Side-chain replacements in a minibinder against HslJ

The target is the heat shock protein HslJ of Flavobacterium croceum, or possibly one domain of it: MKYSVILTIAIVQITLLSCTKKITENNNTKNSTLTEMPKTIEDVSLLNGRKFMIVEINDTPISFDSENKKDKYIVHFYEKGRFSAMAGCNTLGGSYEQGEGNTISFSKILSTMMVCEDMKAERSFSTALAKVDNFTINNNVLVLRATTKILVKLQEIK

The starting binder is a minibinder of 86 residues: MLEEQLKDYKLIYEKDLGDYLVEELIDILVIIGGVDREFAEEFVNPLKASILYRDPKEGIALVIKVYEDENGKEKATLQIYKKKEQ

Predicted starting complex, target first:
Amino acid sequence: MKYSVILTIAIVQITLLSCTKKITENNNTKNSTLTEMPKTIEDVSLLNGRKFMIVEINDTPISFDSENKKDKYIVHFYEKGRFSAMAGCNTLGGSYEQGEGNTISFSKILSTMMVCEDMKAERSFSTALAKVDNFTINNNVLVLRATTKILVKLQEIK
Amino acid sequence: MLEEQLKDYKLIYEKDLGDYLVEELIDILVIIGGVDREFAEEFVNPLKASILYRDPKEGIALVIKVYEDENGKEKATLQIYKKKEQ
């Protein structure tokens, strides 16, 4: 009985999504594809293993004080395109995908839903992540952008 | 709160999971959310607070809401949302 709940949910999910013209993910059939895949995709992450402190969101610096401490403003990038973050209160985590030309996108984001005194930075950060499409990194400064607009500035930490 | 984060979404499915198993929550996140299984496990094992999942590209959100019954036993409810079109 309990397992049928999961099956039912999966069926509903498939019905909603599979009818969305997913196109014919083209290619294949001609698998002259070799067994050997280029491993540049997973091995060329500029962010993997690095931690950053959020210092600015939407051109507004984070004001740190006794109630708004730096250790609550951390982004950590992991292998296999995963990240975790905190921007004041709740823990966030999800996937990031880095492509050519320093393109990047964030998706499949999980977060806890605690209610805290000041949720402004966290809300702004979450909104910004959904819009990010590229980054620059210079020395220890990471800048997340939407086209040419700077959305988040971060400083690397150890 | 939740209302602000889901204001552009419409509830399309809700189920009381009752005495859930952590494995059921993981399967929901993996099968419906497309979340990596190891990552889902780290997030819900143990489940410390209610969870919000959003994928803006697919226009889907999930809420796993934790609550306690009258005996203090932890239970969960699943909600699935779809982004409004118009």
């Amino acid at each position: 009985m309990k397992y049928s709940v999961i099956l039912t949910i999966a069926i509903v999910q498939i019905t909603l999504l599979s009818c969305t013209k997913k196109i014919t993910e083209n290619n294949n059939t001609k698998n002259s594809t070799l067994t050997e895949m280029p491993k540049t995709i997973e091995d060329v992450s500029l962010l993997n293993g690095r931690k950053f402190m959020i210092v600015e969101i939407n051109d507004t610096p984070i004001s740190f004080d006794s109630e708004n401490k730096k250790d609550k403003y951390i982004v950590h990038f992991y292998e296999k395109g995963r990240f975790s973050a905190m921007a004041g209160c709740n823990t966030l985590g999800g996937s990031y995908e880095q492509g050519e030309g320093n393109t990047i996108s964030f998706s499949k984001i999980l977060s806890t839903m605690m209610v805290c005194e000041d949720m402004k930075a966290e809300r702004s950060f979450s909104t910004a992540l959904a819009k990010v499409d590229n980054f620059t990194i210079n020395n220890n400064v990471l800048v997340l952008r939407a086209t040419t607009k700077i959305l988040v500035k971060l400083q690397e930490i150890k | 709160m939740l209302e602000e984060q889901l204001k552009d979404y419409k509830l399309i499915y809700e189920k009381d999971l009752g005495d859930y198993l952590v494995e059921e929550l993981i399967d929901i996140l993996v099968i419906i959310g497309g979340v990596d299984r190891e990552f889902a496990e780290e997030f819900v094992n143990p489940l410390k607070a209610s969870i919000l999942y959003r994928d803006p590209k697919e226009g889907i959100a999930l809420v796993i809401k934790v609550y306690e019954d009258e005996n203090g036993k932890e239970k969960a409810t699943l909600q699935i949302y779809k982004k409004k079109e118009q």

The site centres on the target's stretch from Lys108 to Met113. The binder's second strand and the loop before it run alongside, forming backbone hydrogen bonds through Ser50, Leu52 and Arg54, while the binder's Leu29, Val35, Phe39, Phe43 and Tyr53 gather around the target's Leu110. Elsewhere, binder helix 1 forms a salt bridge from Glu4 to the target's Arg123, and binder helix 2 meets the target's N-terminal helix. All structures and effects described here are computed, and none is measured. Each trial alters the parent sequence, meaning the best binder so far, and is compared with it.

The first trial is Q5Y+D36E+E38D. Gln5 in helix 1 and Glu38 in helix 3 have no lasting contact with the target, and the loop residue Asp36 only grazes its Arg82. The variant shows better predicted binding and becomes the parent sequence. Tyr5 lies against the target's Met113 and Arg123, and the binder's Met1 and Pro56 reach target Met119 and Ala130, respectively. The acidic exchanges add no contacts. An aromatic ring suits the methionine and arginine side chains, making Tyr5 a plausible contributor, although its effect is not isolated.

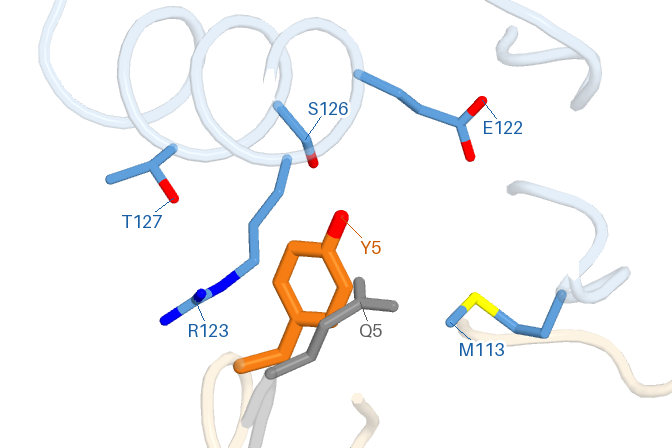
Q5Y beside the target's Met113, Arg123 and Ser126, with the old side chain in gray, the new one in orange and target residues in blue. These views use one predicted model apiece and draw its polar contacts as dashes; some don't hold up in repeat predictions, and the text doesn't count them.

I28F replaces a helix 2 residue that brushes the target's Val5. Put simply, it is predicted to make the binder stick much less tightly. No reliable placement on the target emerges. The rigid ring may be too bulky for the space between the helices.

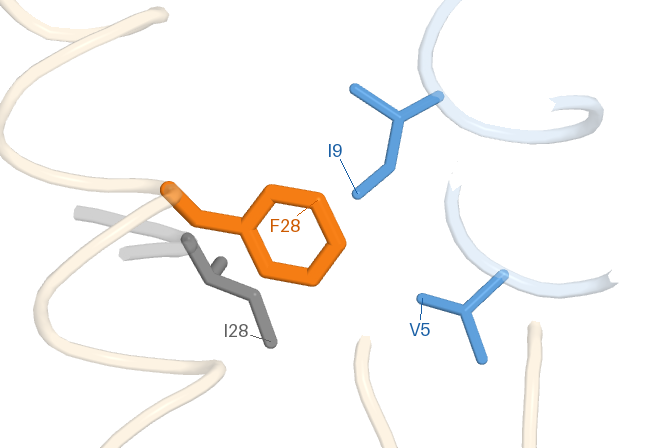
I28F with the target's Val5 and Ile9.

In I12Y+S50A+Y53L, the original Ile12 of strand 1 lightly meets the target's Leu16, Ser50 bonds through its backbone to Met113, and Tyr53 rests on Lys108 and Leu110. Assuming the binder acquires these replacements, the complex is expected to be about as stable as before, so the parent sequence stays. Tyr12 bonds to the backbone of the target's Thr15 and touches Leu16 and Cys19. Ala50 keeps the backbone bond, and Leu53 adds Ile109 to its target neighbours. The binder's Ile51 also reaches Leu110, and its Arg54 gains a backbone bond to Lys108. These extra contacts bring no evident net benefit.

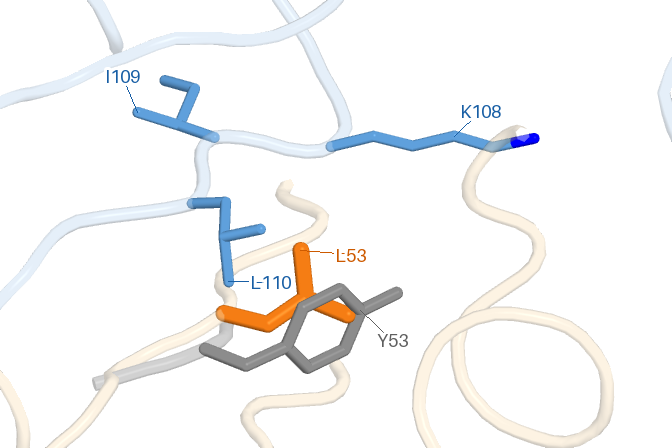
Y53L with the target's Lys108, Ile109 and Leu110.

Y53I alone replaces the same strand 2 tyrosine, which covers the target's Lys108 and Leu110. With it, the predicted affinity falls steeply. The binder shifts, and Ile53 retains only Leu110, though the binder's Asp55 gains a salt bridge to Lys108. Since leucine was accommodated in the preceding combination, shape probably matters: isoleucine branches next to the backbone and may cover the lysine's hydrocarbon stem less well.

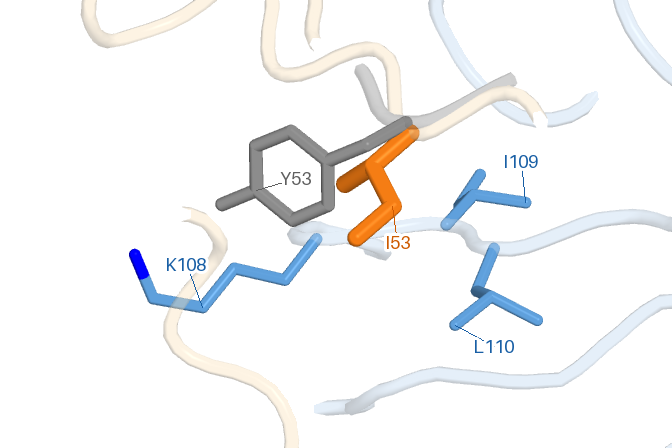
Y53I with the target's Lys108, Ile109 and Leu110.

M1R+K15L+K82E alters Met1, which lies against the target's Met113 and Met119, and the strand residues Lys15 and Lys82, which skim its Ser4 and Leu16, respectively. The modelled hold on the target loosens greatly. Arg1 only grazes the target's Arg123, and the other new residues make no persistent contact. Trading a nonpolar contact for a positive charge near an arginine could be costly, but the lysine replacements may share responsibility.

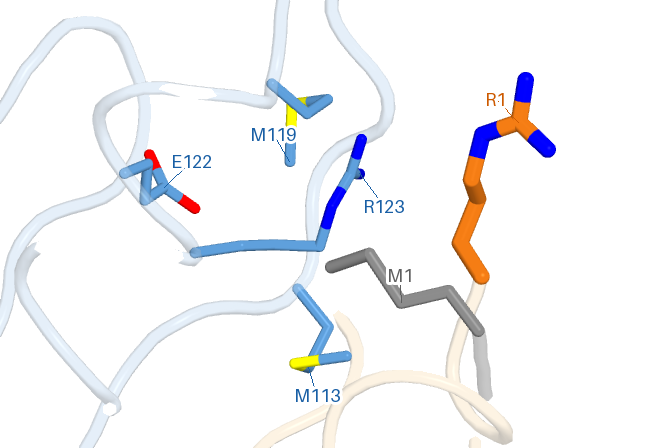
M1R with the target's Met113, Met119, Glu122 and Arg123.

A40E changes a helix 3 alanine at the edge of the target's Leu110. The variant shows far poorer predicted binding, and its position on the target is uncertain. A larger, charged side chain probably fits badly in the nonpolar cluster around this leucine.

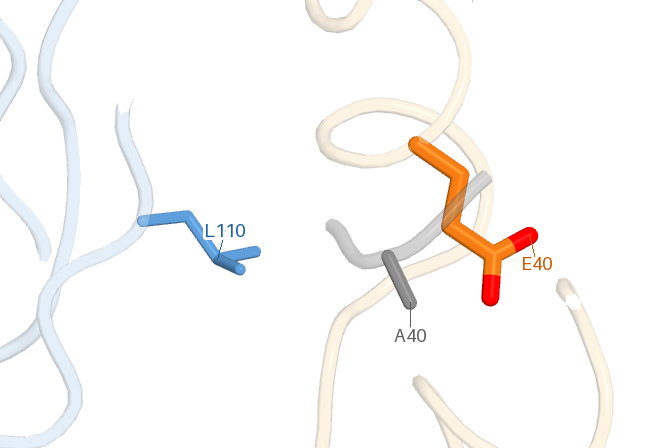
A40E beside the target's Leu110, with the variant superposed on the parent's pose.

I32F+S50R+L52F involves Ile32 of helix 2, which contacts the target's Ile9, and Ser50 and Leu52, whose backbones pair with its Met113 and Ser111. The Leu52 side chain also rests on Met113. Together, the replacements are predicted to make the binder stick much less tightly. No dependable complex is obtained. Every new side chain is larger, so crowding is plausible, though it cannot be assigned to one position.

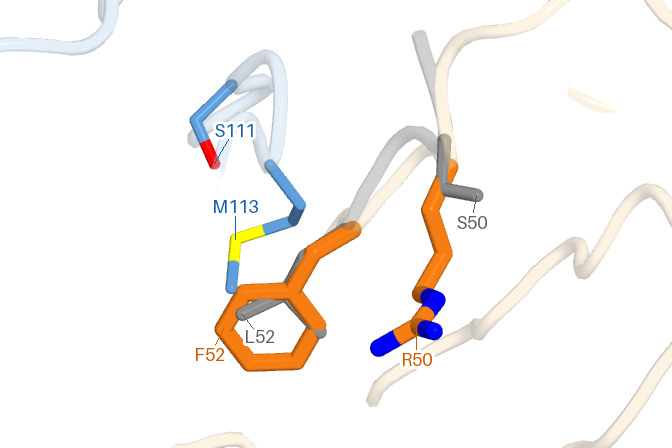
L52F and S50R with the target's Ser111 and Met113.

In E36F+F39N+R54T, Glu36 starts at the fringe of the target's Arg82, and Phe39 of helix 3 covers Arg82, Gly93, Gly94 and Leu110. Arg54 bonds to the target's Ile109 backbone and to Ser126. Should the binder acquire this set, the complex is expected to be far less stable. The new contacts cannot be trusted because the placement is uncertain. A small polar asparagine in place of the broad phenyl ring is one possible cause.

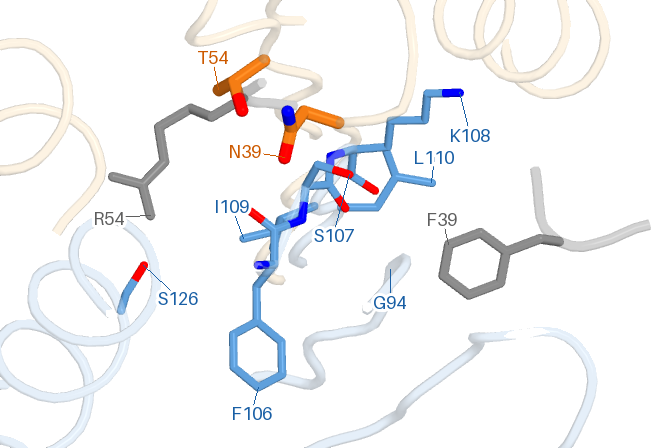
F39N and R54T near the target's Gly94, Ile109, Leu110 and Ser126, with the variant superposed on the parent's pose.

E24T+L29K+I51V changes Glu24 and Leu29 in helix 2 and Ile51 in strand 2. The first brushes the target's Lys2, the second contacts Leu110 and the third Thr112. The predicted affinity falls sharply, and no convincing binding arrangement is found. Lys29 would bring charge into the cluster around Leu110, as Glu40 would, although the accompanying replacements leave this explanation tentative.

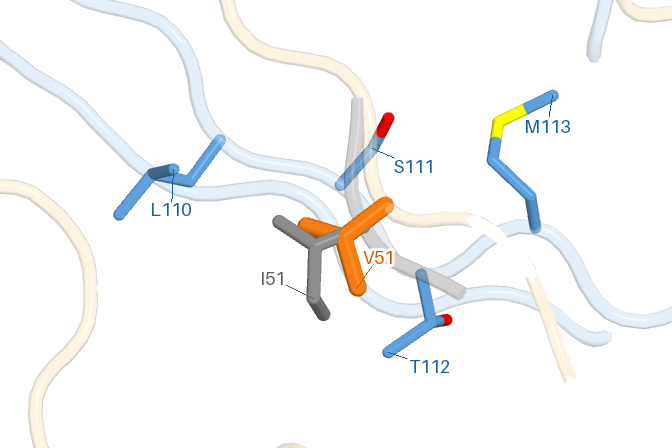
I51V near the target's Leu110, Thr112 and Met113, with the variant superposed on the parent's pose.

Y5M+Y13D+L17E replaces Tyr5, which lies on the target's Met113 and Arg123, and the strand 1 residues Tyr13, which touches its Thr8, and Leu17, which has no lasting contact. The computed hold loosens. The binder shifts, Met5 merely skims the target's Arg123, Ser126 and Thr127, and neither new acid engages the target. The binder's Glu4 also stops packing against Arg123. The loss of aromatic surface at either tyrosine position may contribute.

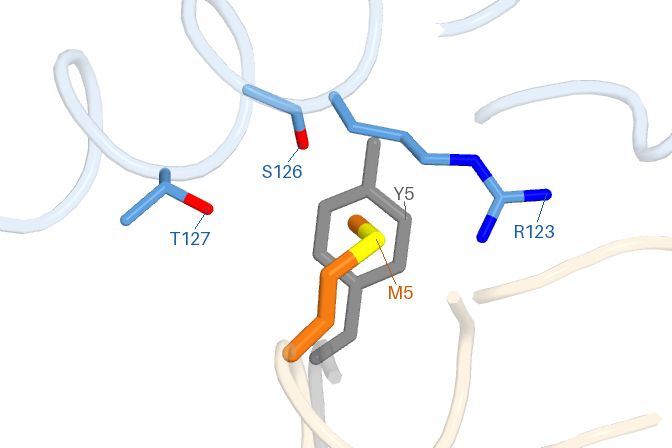
Y5M with the target's Arg123, Ser126 and Thr127, the parent being superposed on the variant's pose.

In E4D+Y53L+I60F, the original Glu4 forms a salt bridge with the target's Arg123, Tyr53 covers Lys108 and Leu110, and Ile60 of strand 3 grazes Leu16. The variant shows much better predicted binding and becomes the parent sequence. Asp4 and Leu53 keep their predecessors' partners, while Phe60 has no consistent contact. The gains lie elsewhere on the binder: Ile51 reaches the target's Leu110, Arg54 bonds to the Lys108 backbone, and Lys57 forms a salt bridge with Glu97. Closer strand pairing may help, but the Ile51 and Arg54 gains also accompanied Y53L earlier without benefit, so no single replacement earns the credit.

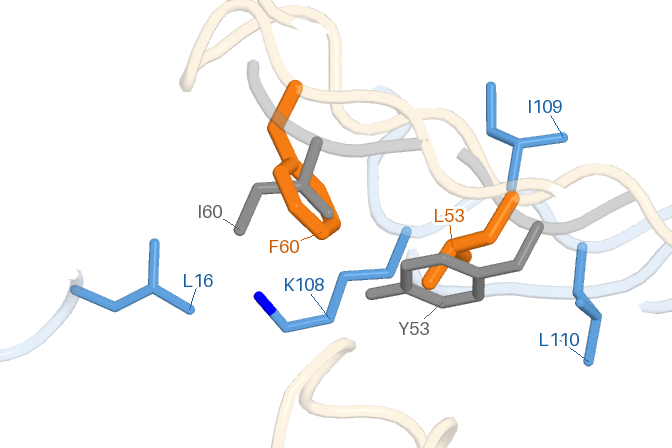
Y53L and I60F with the target's Leu16, Lys108, Ile109 and Leu110.

Y5M+E24G+A49Y acts on Tyr5, now against the target's Met113, Arg123 and Ser126, on Glu24, against Val5, and on the loop residue Ala49, against Met114. Put simply, the binder is predicted to stick less tightly. Met5 again makes only glancing contacts, Gly24 loses Val5, and Tyr49 keeps Met114. The repeated decline with Met5 is consistent with a useful ring at this position, though glycine could also destabilize helix 2.

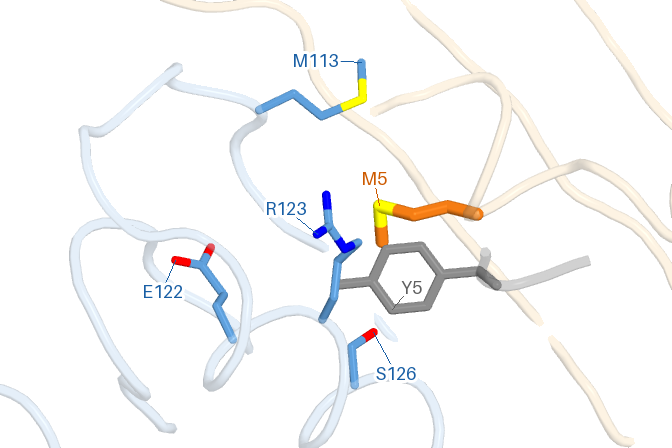
Y5M with the target's Met113, Glu122, Arg123 and Ser126.

D19I+I28M+P56V changes the loop residue Asp19, which has no regular target partner, along with Ile28, which now contacts the target's Ile9, and Pro56, which meets its Ala130. Assuming the binder acquires all three, the complex is expected to be much less stable. None of the new residues stays in contact with the target. Lost nonpolar packing is a likely factor, and removing proline may also loosen the loop after strand 2.

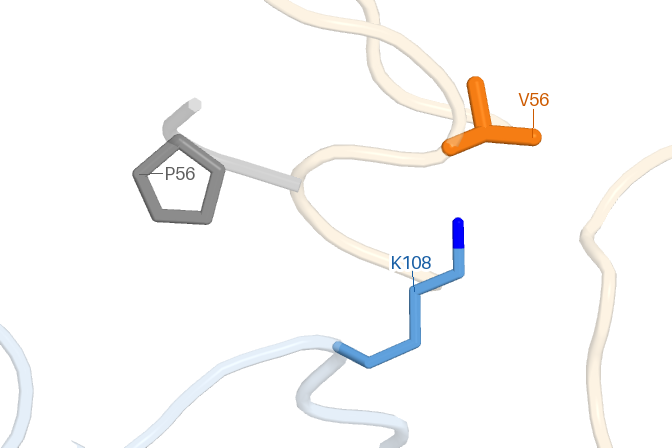
P56V near the target's Lys108, with the parent superposed on the variant's pose.

R54D replaces a strand 2 arginine whose backbone pairs with the target's Lys108 and Ile109, and which both touches and hydrogen-bonds to Ser126. The predicted affinity falls steeply. Asp54 keeps only the Ile109 backbone bond, and the binder's Tyr5 and Ile51 lose the target's Ser126 and Thr112, respectively. Aspartate is poorly suited to strands, and its short side chain may hold a negative charge where water cannot easily reach it.

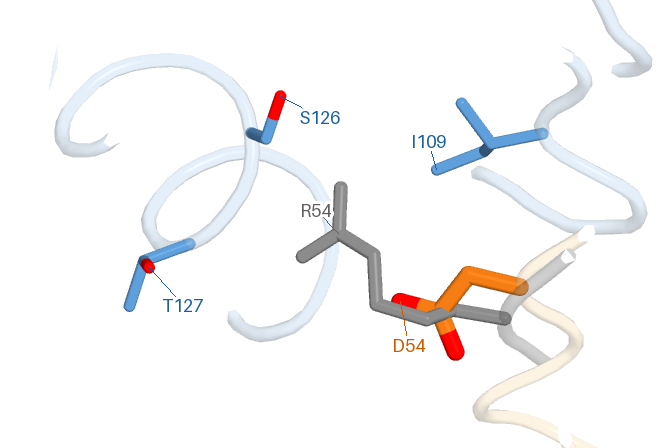
R54D with the target's Ile109, Ser126 and Thr127.

F39L changes the helix 3 phenylalanine, whose steady contact in this parent is the target's Arg82. With F39L, the modelled hold tightens, and the variant becomes the parent sequence. Leu39 keeps Arg82 and also reaches the target's Gly93. A smaller, more flexible nonpolar side chain probably settles more closely onto this strand surface.

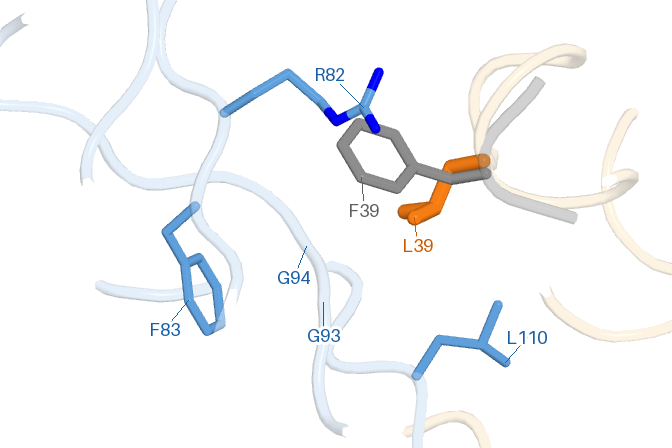
F39L with the target's Arg82, Gly93, Gly94 and Leu110.

R54I replaces the arginine that bonds to the target's Lys108, Ile109 and Ser126. The variant shows essentially unchanged predicted binding, and the parent sequence is kept. Ile54 retains only the Ile109 backbone bond, and the binder's Pro56 loses contact with Ile109. Aspartate gave up the same bonds at much greater cost, so their loss alone seems not to explain that result. Isoleucine may compensate through its nonpolar character and preference for strands.

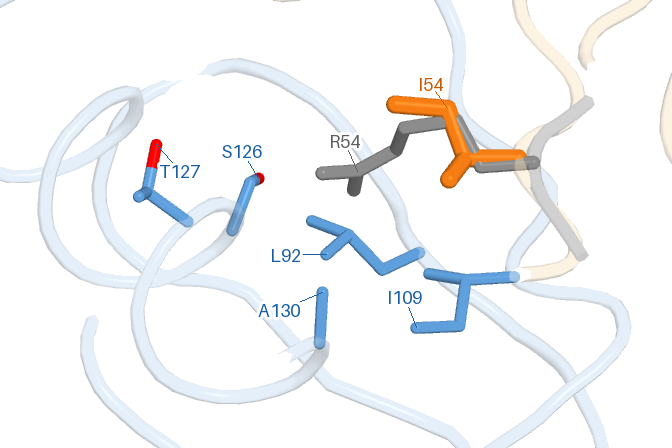
R54I with the target's Leu92, Ile109, Ser126 and Ala130.

The best design carries E4D+Q5Y+D36E+E38D+F39L+Y53L+I60F. It has a confidently modelled interface and is predicted to bind far better than the starting binder. Its sequence is: MLEDYLKDYKLIYEKDLGDYLVEELIDILVIIGGVERDLAEEFVNPLKASILLRDPKEGFALVIKVYEDENGKEKATLQIYKKKEQ

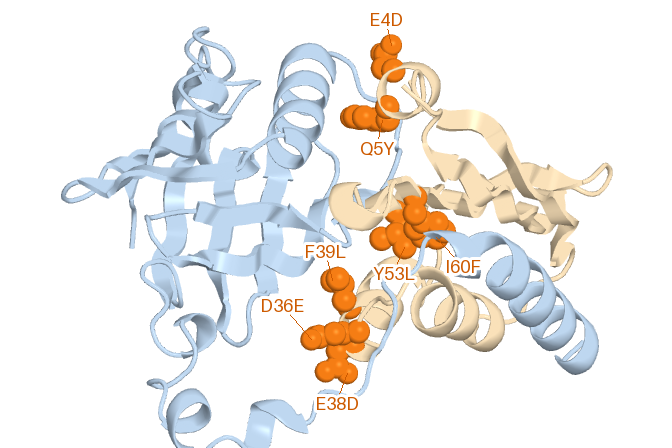
The whole final complex, with the target in pale blue, the binder in pale orange and the side chains that differ from the start as orange spheres.

For this target, the predictions favor a binder whose residues 50 to 54 pair by their backbones with the target's Lys108 to Met113. They favor nonpolar cover for the target's Leu110, supplied by binder Leu29, Phe43, Ile51 and Leu53, and a small alanine at position 40. Position 39 does better with leucine than phenylalanine, position 53 accommodates leucine or tyrosine, and position 54 accepts arginine or isoleucine. On less direct evidence, they favor an acid at binder position 4 and tyrosine at 5 facing the target's Arg123, with Met1 and Pro56 retained and Ile28 and Ile32 kept beside the target's N-terminal helix. They disfavor charge in the cluster around Leu110, phenylalanine at 28, isoleucine at 53 and aspartate at 54, and they give no assurance that added contacts alone improve binding.